Mutating a nanobody against a bacterial DUF86 protein

The target is a bacterial DUF86 domain-containing protein: MQPESKSLLHDVVRSIQSIRTFVHGRTFEQYKEDELLRSAVERKLEIIGEALNLLHKREPEVASALPDHRAAISFRNILIHGYSRVDHAIVWTVVTGRLEPLERAAKALLEAPEP

The starting nanobody, numbered sequentially along the chain: QVQLVESGGGPVEAGGSLRLSCAASGRTSSIDLMAWFRQAPGKEREFLSVLFLRINRTSIADSVKGRFTMSRDPAKITVYLQMNGLKPEDTAVYYCAAVRNVWGVKPPNEEYYDDWGQGTQVTVSS

Modelled complex:
Amino acid sequence: MQPESKSLLHDVVRSIQSIRTFVHGRTFEQYKEDELLRSAVERKLEIIGEALNLLHKREPEVASALPDHRAAISFRNILIHGYSRVDHAIVWTVVTGRLEPLERAAKALLEAPEP
Amino acid sequence: QVQLVESGGGPVEAGGSLRLSCAASGRTSSIDLMAWFRQAPGKEREFLSVLFLRINRTSIADSVKGRFTMSRDPAKITVYLQMNGLKPEDTAVYYCAAVRNVWGVKPPNEEYYDDWGQGTQVTVSS
């Protein structure tokens, strides 16, 4: 795995960890009513999608080992082009249910032995 | 794989009520959203309601707000559509659908739904 790809995977992991910190102890209702929190979470999701997009272009076989990587890339495009059209419940469902498997897979790739 | 089975349809008098059920089986732990749609003869499929299973939140289409309510059985992956004040224009085949990957989904858009039930007929007589 190339050094640039390792850097992209680190960006994914750190961004997921930031989101976890931002939403810790919050309910969906609190998230929905807090524009600053929504903006922070959405920005981290954009960073994740961009990192995955670059990883997909550079080393598509590494990217294919990450659950939901294409979906996360597409979600970045939605977030950038249409913030007002984003369903906050969709974002919250992603944050609470889809990031942990992605983080585990990214960490596993970073810890894998080099041949 | 997820299987969805609707039940509870049938004939009903105008002004009456029905409760539809949709039971999910198979790999149900992967389901993020469940939704109700309907299709009247000669019309396009219409979104009615969605349940976000992880956050236990429902959203309902304006056309049926106040008359239809979506709910779930907390012990299993079964969702309900309670339909009150039924009108002849509610006559349609009612479909249950599920999304297994929530990323970027727009819940009213049927193209995002991975799994569909066979449908159940609701016929409202005047």

All structures and effects here are computed predictions, assessed at the binding interface rather than measured.

What does F52S do to the binder's affinity for the target? It lowers predicted affinity sharply. The binder's Phe52, in CDR2, rests against the target's Ala89 and Ile90, and with serine no reliable complex emerges. A small polar side chain probably cannot cover this hydrophobic patch.

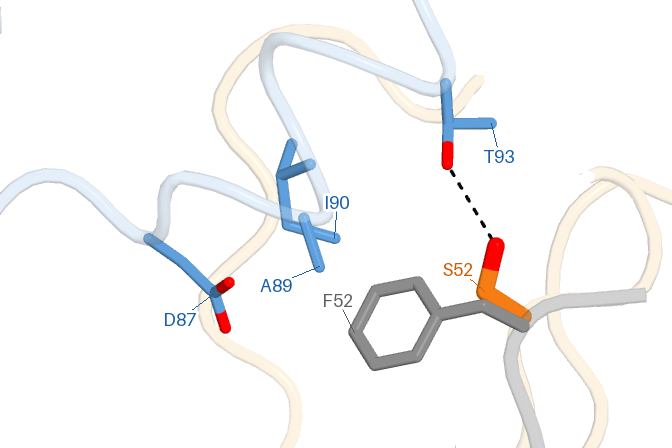
F52S near target Asp87, Ala89, Ile90 and Thr93, with the old side chain gray, the new one orange and target residues blue. In every panel, a dashed line is a polar contact in that particular model; the text counts only contacts that most of the models share.

Would swapping the running best for the S30W/F52L variant improve our hit? No, it is predicted to be a lateral change. Leucine keeps the contacts with target Ala89 and Ile90, suggesting that position 52 needs hydrophobic bulk but not necessarily a ring. In CDR1, Trp30 hydrogen-bonds to target Arg98 through the backbone, as serine did. The starting design stays.

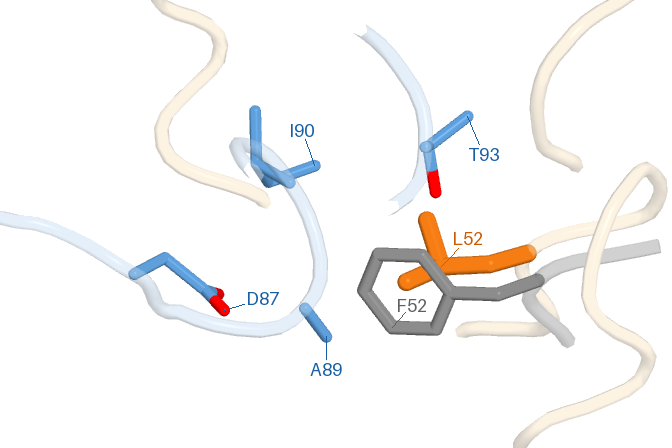
F52L beside target Asp87, Ala89, Ile90 and Thr93.

Could you tell me whether P107F/P108Y improves affinity? Yes, predicted affinity improves, and this becomes the running best. In CDR3, Pro107 only grazed the target's Asp87 and Ile90, whereas the larger phenylalanine lies against Asp87. Position 108 makes no lasting contact either way. Added packing or an altered loop shape may help, but the two mutations cannot be separated.

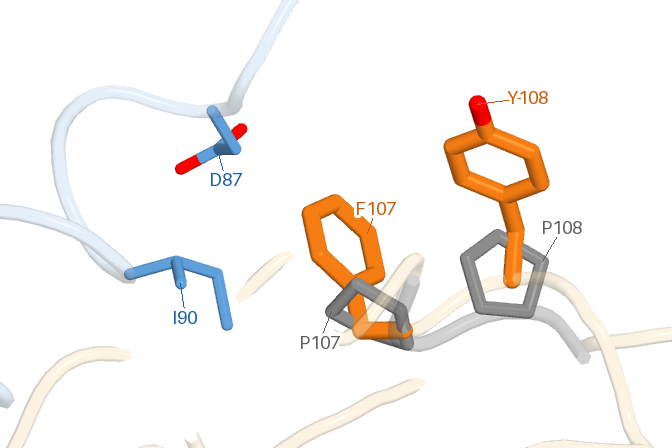
P107F/P108Y with target Asp87 and Ile90.

What does F52Y/W103D do to affinity? It greatly lowers it in the prediction, leaving no dependable binding pose. The binder's Trp103, in CDR3, hydrogen-bonds to target Asp68 and nestles among Ala71, Ala72, Phe75, Val94, Arg98 and Leu99. Aspartate would put a negative charge in this largely hydrophobic pocket, next to another acid. The hydroxyl added at position 52 may also contribute.

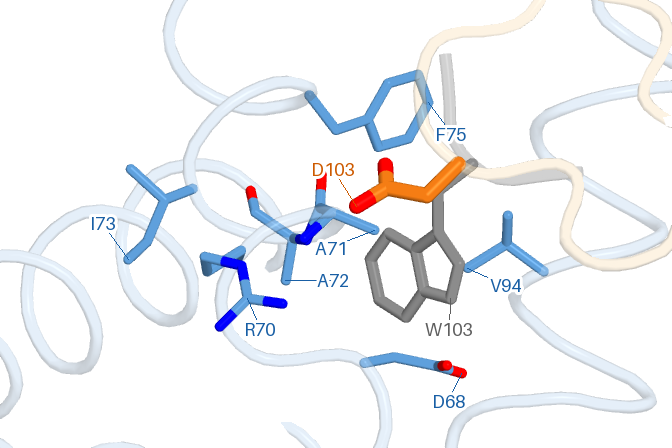
W103D, laid onto the earlier design's pose, near target Asp68, Ala71, Ala72, Phe75 and Val94.

Would the R57H variant make a better hit? Yes, it is a predicted improvement and is carried forward. Arg57 in CDR2 touches the target's Phe28 and forms a salt bridge with Glu29, but also sits near the positive Lys32. Histidine, mostly neutral, keeps only the Phe28 contact. Relief from repulsion plausibly outweighs the lost salt bridge.

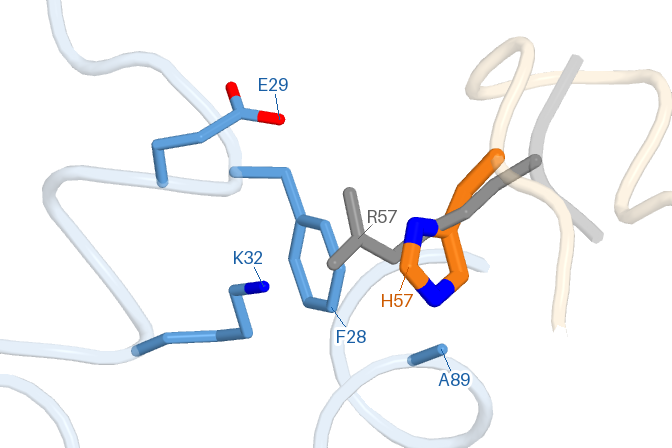
R57H among target Phe28, Glu29, Lys32 and Ala89.

Can you say whether S29D/D32V improves affinity? No, predicted affinity drops steeply. The binder's Asp32, in CDR1, forms a salt bridge with target Arg98 and touches Thr93, and valine does neither. The binder's Ser30 also loses its backbone bond to Arg98, and its Arg54 leaves Thr93 and Gly97. Position 29 has no stable contact before or after, so the missing acid at 32 is the likelier cause.

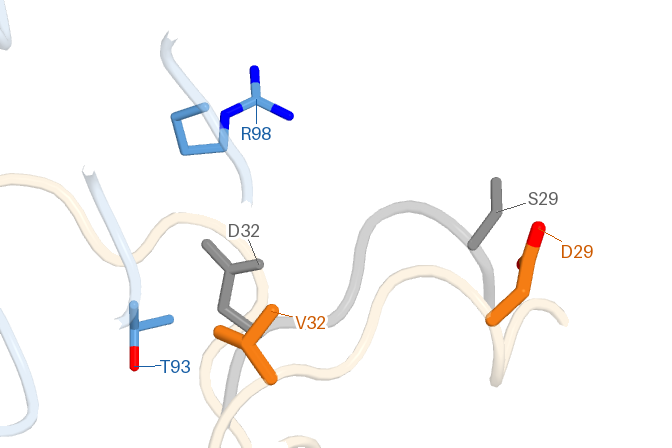
S29D/D32V with target Thr93 and Arg98.

What does F52R/H57T do to affinity? It lowers modelled affinity severely, and the complex cannot be placed with confidence. Arginine brings a charge to the hydrophobic patch at target Ala89 and Ile90, while threonine removes the ring that lay against Phe28. Either CDR2 mutation could be responsible.

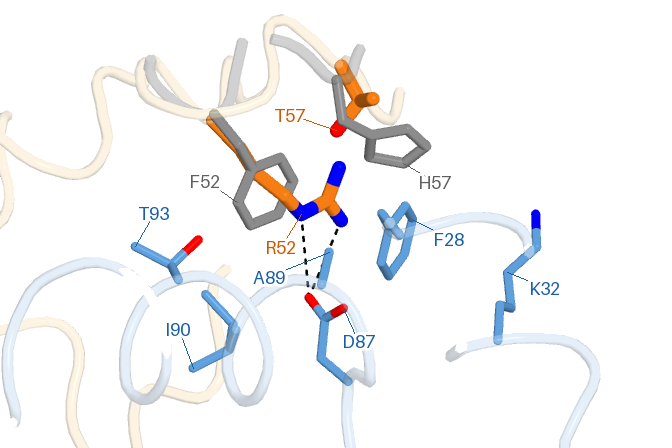
F52R/H57T near target Phe28, Lys32, Ala89 and Ile90.

Would switching to S30L/G104F improve our hit? No, it is a large predicted setback. Gly104 in CDR3 only brushed the target, while phenylalanine reaches its Ala71, Ser74 and Ile78. However, Leu30 lacks the backbone bond to target Arg98, and the binder's Asp32 and Val102 lose their contacts with Thr93 and Val94, respectively. Bulk next to Trp103 may displace the loop, though the effect of S30L is not isolated.

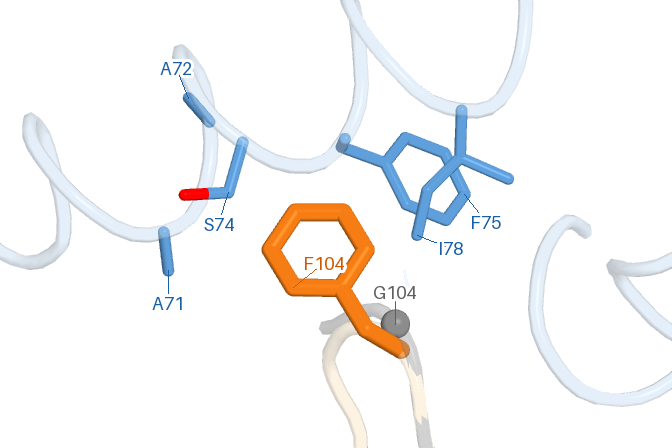
G104F beside target Ala71, Ser74, Phe75 and Ile78.

I'd be obliged to know whether D32L/F107I improves affinity. No, computed affinity falls a long way. Leucine cannot form the salt bridge with target Arg98 and hardly reaches Thr93, and the binder's Ser30 and Arg54 lose the same contacts as with valine. Position 107 trades target Asp87 for Ile90. The repeated pattern points toward position 32, without clearing F107I.

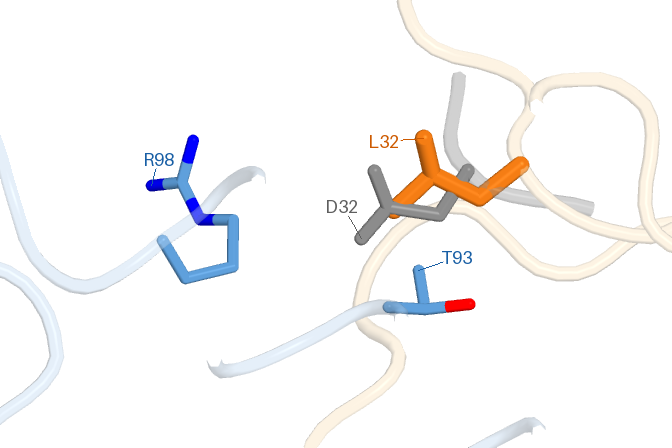
D32L with target Thr93 and Arg98.

What does I55Q/F107H do to affinity? It lowers predicted affinity substantially. Ile55 in CDR2 sits against the target's Phe28, Ala89 and Trp92. Glutamine keeps only Trp92 of these and hydrogen-bonds to Thr93, while His107 hydrogen-bonds to target Asp87. Elsewhere, the binder's Phe52 leaves Ile90 and its Asn101 loses a hydrogen bond to Asp68. The new polar bonds apparently fail to repay these losses.

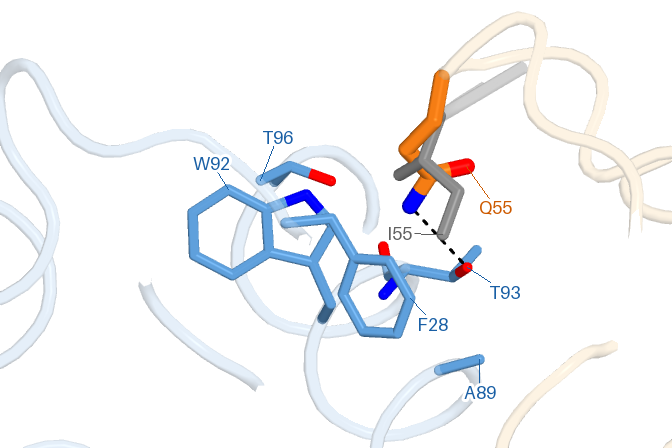
I55Q among target Phe28, Ala89, Trp92 and Thr93.

Would the D32V/L33K variant be a better hit? No, the prediction is a major setback, with no trustworthy pose. Valine again removes the partner for target Arg98. Lysine replaces a CDR1 leucine that lightly touched target Ile90, and a positive charge near that hydrophobic residue may compound the damage.

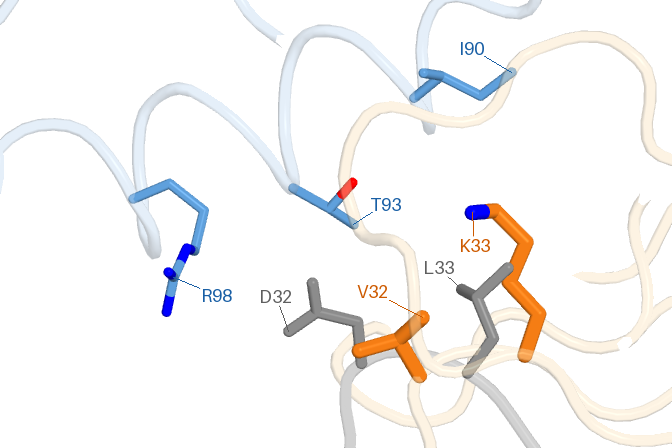
D32V/L33K near target Ile90, Thr93 and Arg98.

Could you tell me whether V102P improves affinity? No, predicted affinity is steady, so the running best stands. Val102 in CDR3 contacts the target's Ile90, Thr93 and Val94, and proline exchanges Ile90 for Arg98. The binder's Arg54 shifts from Thr93 to Thr96. Both side chains are compact and nonpolar, which may explain the even trade.

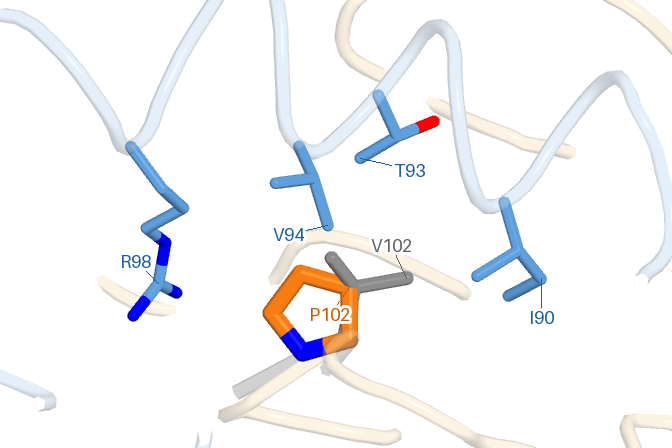
V102P among target Ile90, Thr93, Val94 and Arg98.

What does N109Y do to affinity? Nothing meaningful in the prediction, and it is not kept. Neither asparagine nor tyrosine at this CDR3 position stays in touch with the target. The binder's Phe107 gains a contact with target Ile90, without evident benefit.

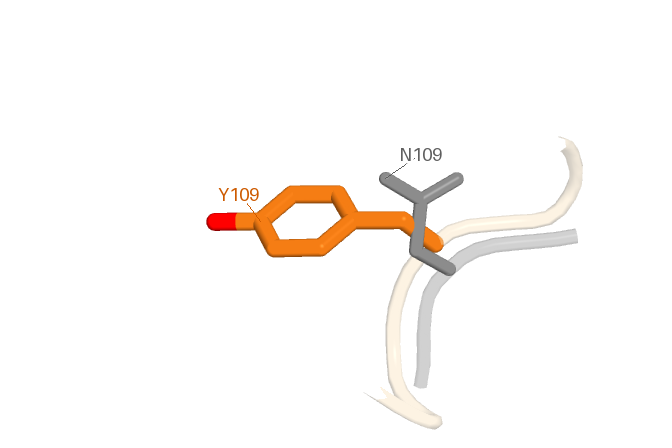
N109Y, with no target residue close enough to be drawn.

Would swapping to I55A/R100Y improve our hit? No, it is a predicted setback. Alanine still meets the target's Phe28 but falls short of Ala89 and Trp92. Tyr100 in CDR3 preserves the backbone hydrogen bond to target Arg98. Lost hydrophobic coverage at position 55 is therefore the likelier explanation, as it may be for glutamine.

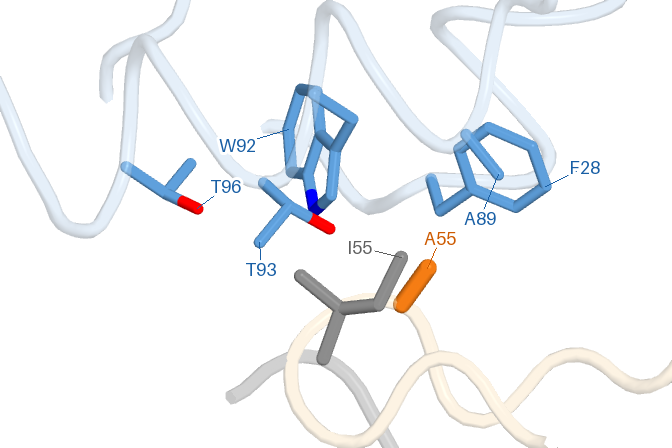
I55A near target Phe28, Ala89 and Trp92.

Can you tell me whether R54H/W103L improves affinity? No, predicted affinity drops heavily, and the binding pose becomes uncertain. Arg54 in CDR2 lay against the target's Thr93 and Gly97, close to the like-charged Arg98. Histidine could ease that repulsion, but leucine at 103 is smaller than tryptophan and cannot hydrogen-bond to Asp68. Hydrophobicity alone may not satisfy that pocket, although either mutation could be at fault.

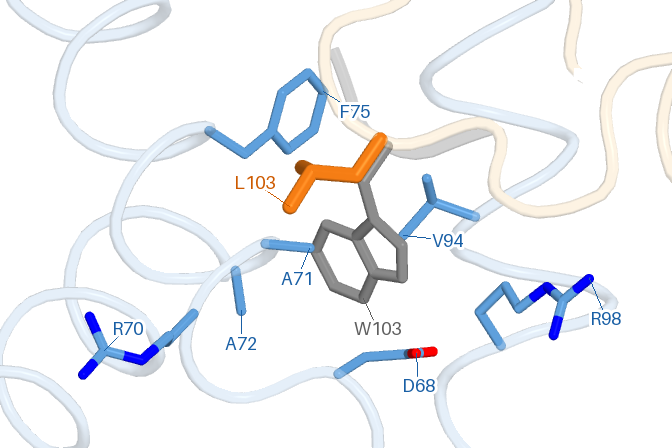
W103L, laid onto the earlier design's pose, near target Asp68, Ala71, Phe75 and Val94.

What does D32N do to affinity? It lowers it in the prediction. Asparagine resembles aspartate in shape and still touches target Thr93, but the salt bridge to Arg98 disappears, along with the backbone bond from the binder's Ser30. This lone mutation is good evidence that the negative charge itself matters.

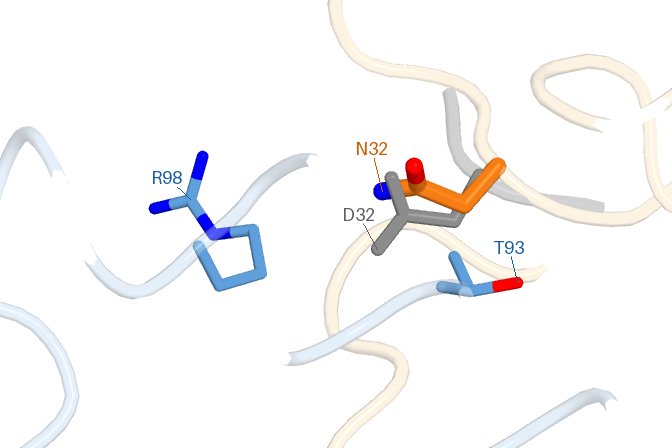
D32N with target Thr93 and Arg98.

Would the N101Y/W103Y variant improve our hit? No, it is predicted to be far worse, with no credible pose. Asn101 and Trp103 in CDR3 both hydrogen-bonded to the target's Asp68. Tyrosine at 103 is aromatic but may not fill the pocket as tryptophan does, and the extra bulk at 101 could also interfere.

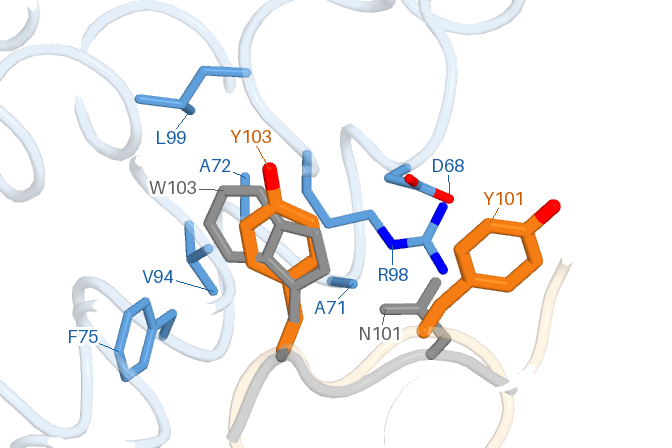
N101Y/W103Y near target Asp68, Ala71, Phe75, Val94 and Arg98.

I'd be obliged to know whether D32E/V102P improves affinity. Yes, predicted affinity improves, and both mutations are kept. Glutamate retains the salt bridge with target Arg98 while giving up Thr93, and Pro102 lies against Thr93 and Arg98. The backbone bonds from the binder's Ser30 and Arg100 to Arg98 are lost. Since V102P alone was neutral, the gain seems to need the longer acid, perhaps together with proline, though the contacts do not show why.

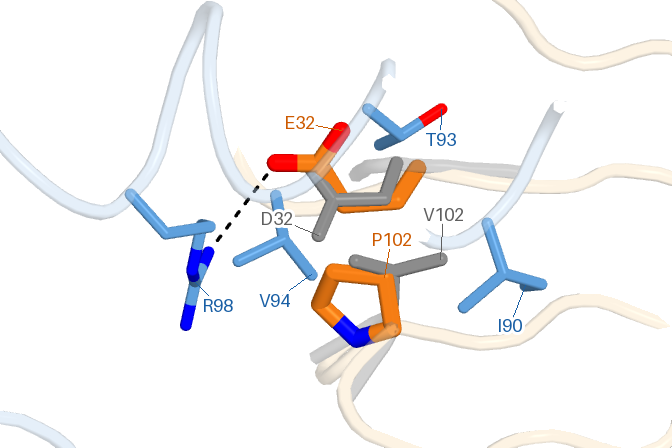
D32E/V102P with target Ile90, Thr93, Val94 and Arg98.

The best design overall carries D32E/R57H/V102P/P107F/P108Y and is predicted to bind far better than the start, with a confidently modelled interface: QVQLVESGGGPVEAGGSLRLSCAASGRTSSIELMAWFRQAPGKEREFLSVLFLRINHTSIADSVKGRFTMSRDPAKITVYLQMNGLKPEDTAVYYCAAVRNPWGVKFYNEEYYDDWGQGTQVTVSS

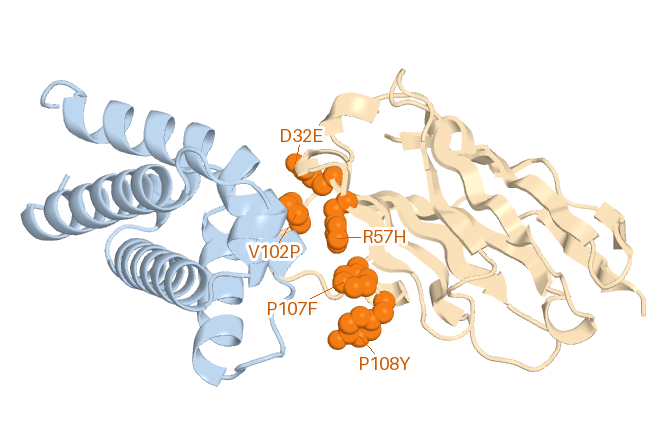
The whole final complex, with the target pale blue, the binder pale orange and side chains that differ from the start as orange spheres.

What does this target want from a binder? The predictions favor tryptophan at binder position 103, filling the pocket around target Phe75 and Val94 and bonding to Asp68. Every replacement fared badly, though each came with a second mutation. They also favor an acid at 32 to meet target Arg98, with glutamate alongside Pro102 doing best. Hydrophobic side chains suit the surface formed by target Phe28, Ala89, Ile90 and Trp92: phenylalanine or leucine at 52, and isoleucine at 55. Histidine is preferred to arginine at 57, near target Lys32, and Phe107 with Tyr108 is preferred to the original prolines.

The predictions argue against neutralizing position 32, against small or polar residues at 52 and 55, and, more tentatively, against bulk at 104. They give no reason to add contacts at the expense of the existing salt bridge to Arg98 or the hydrophobic packing.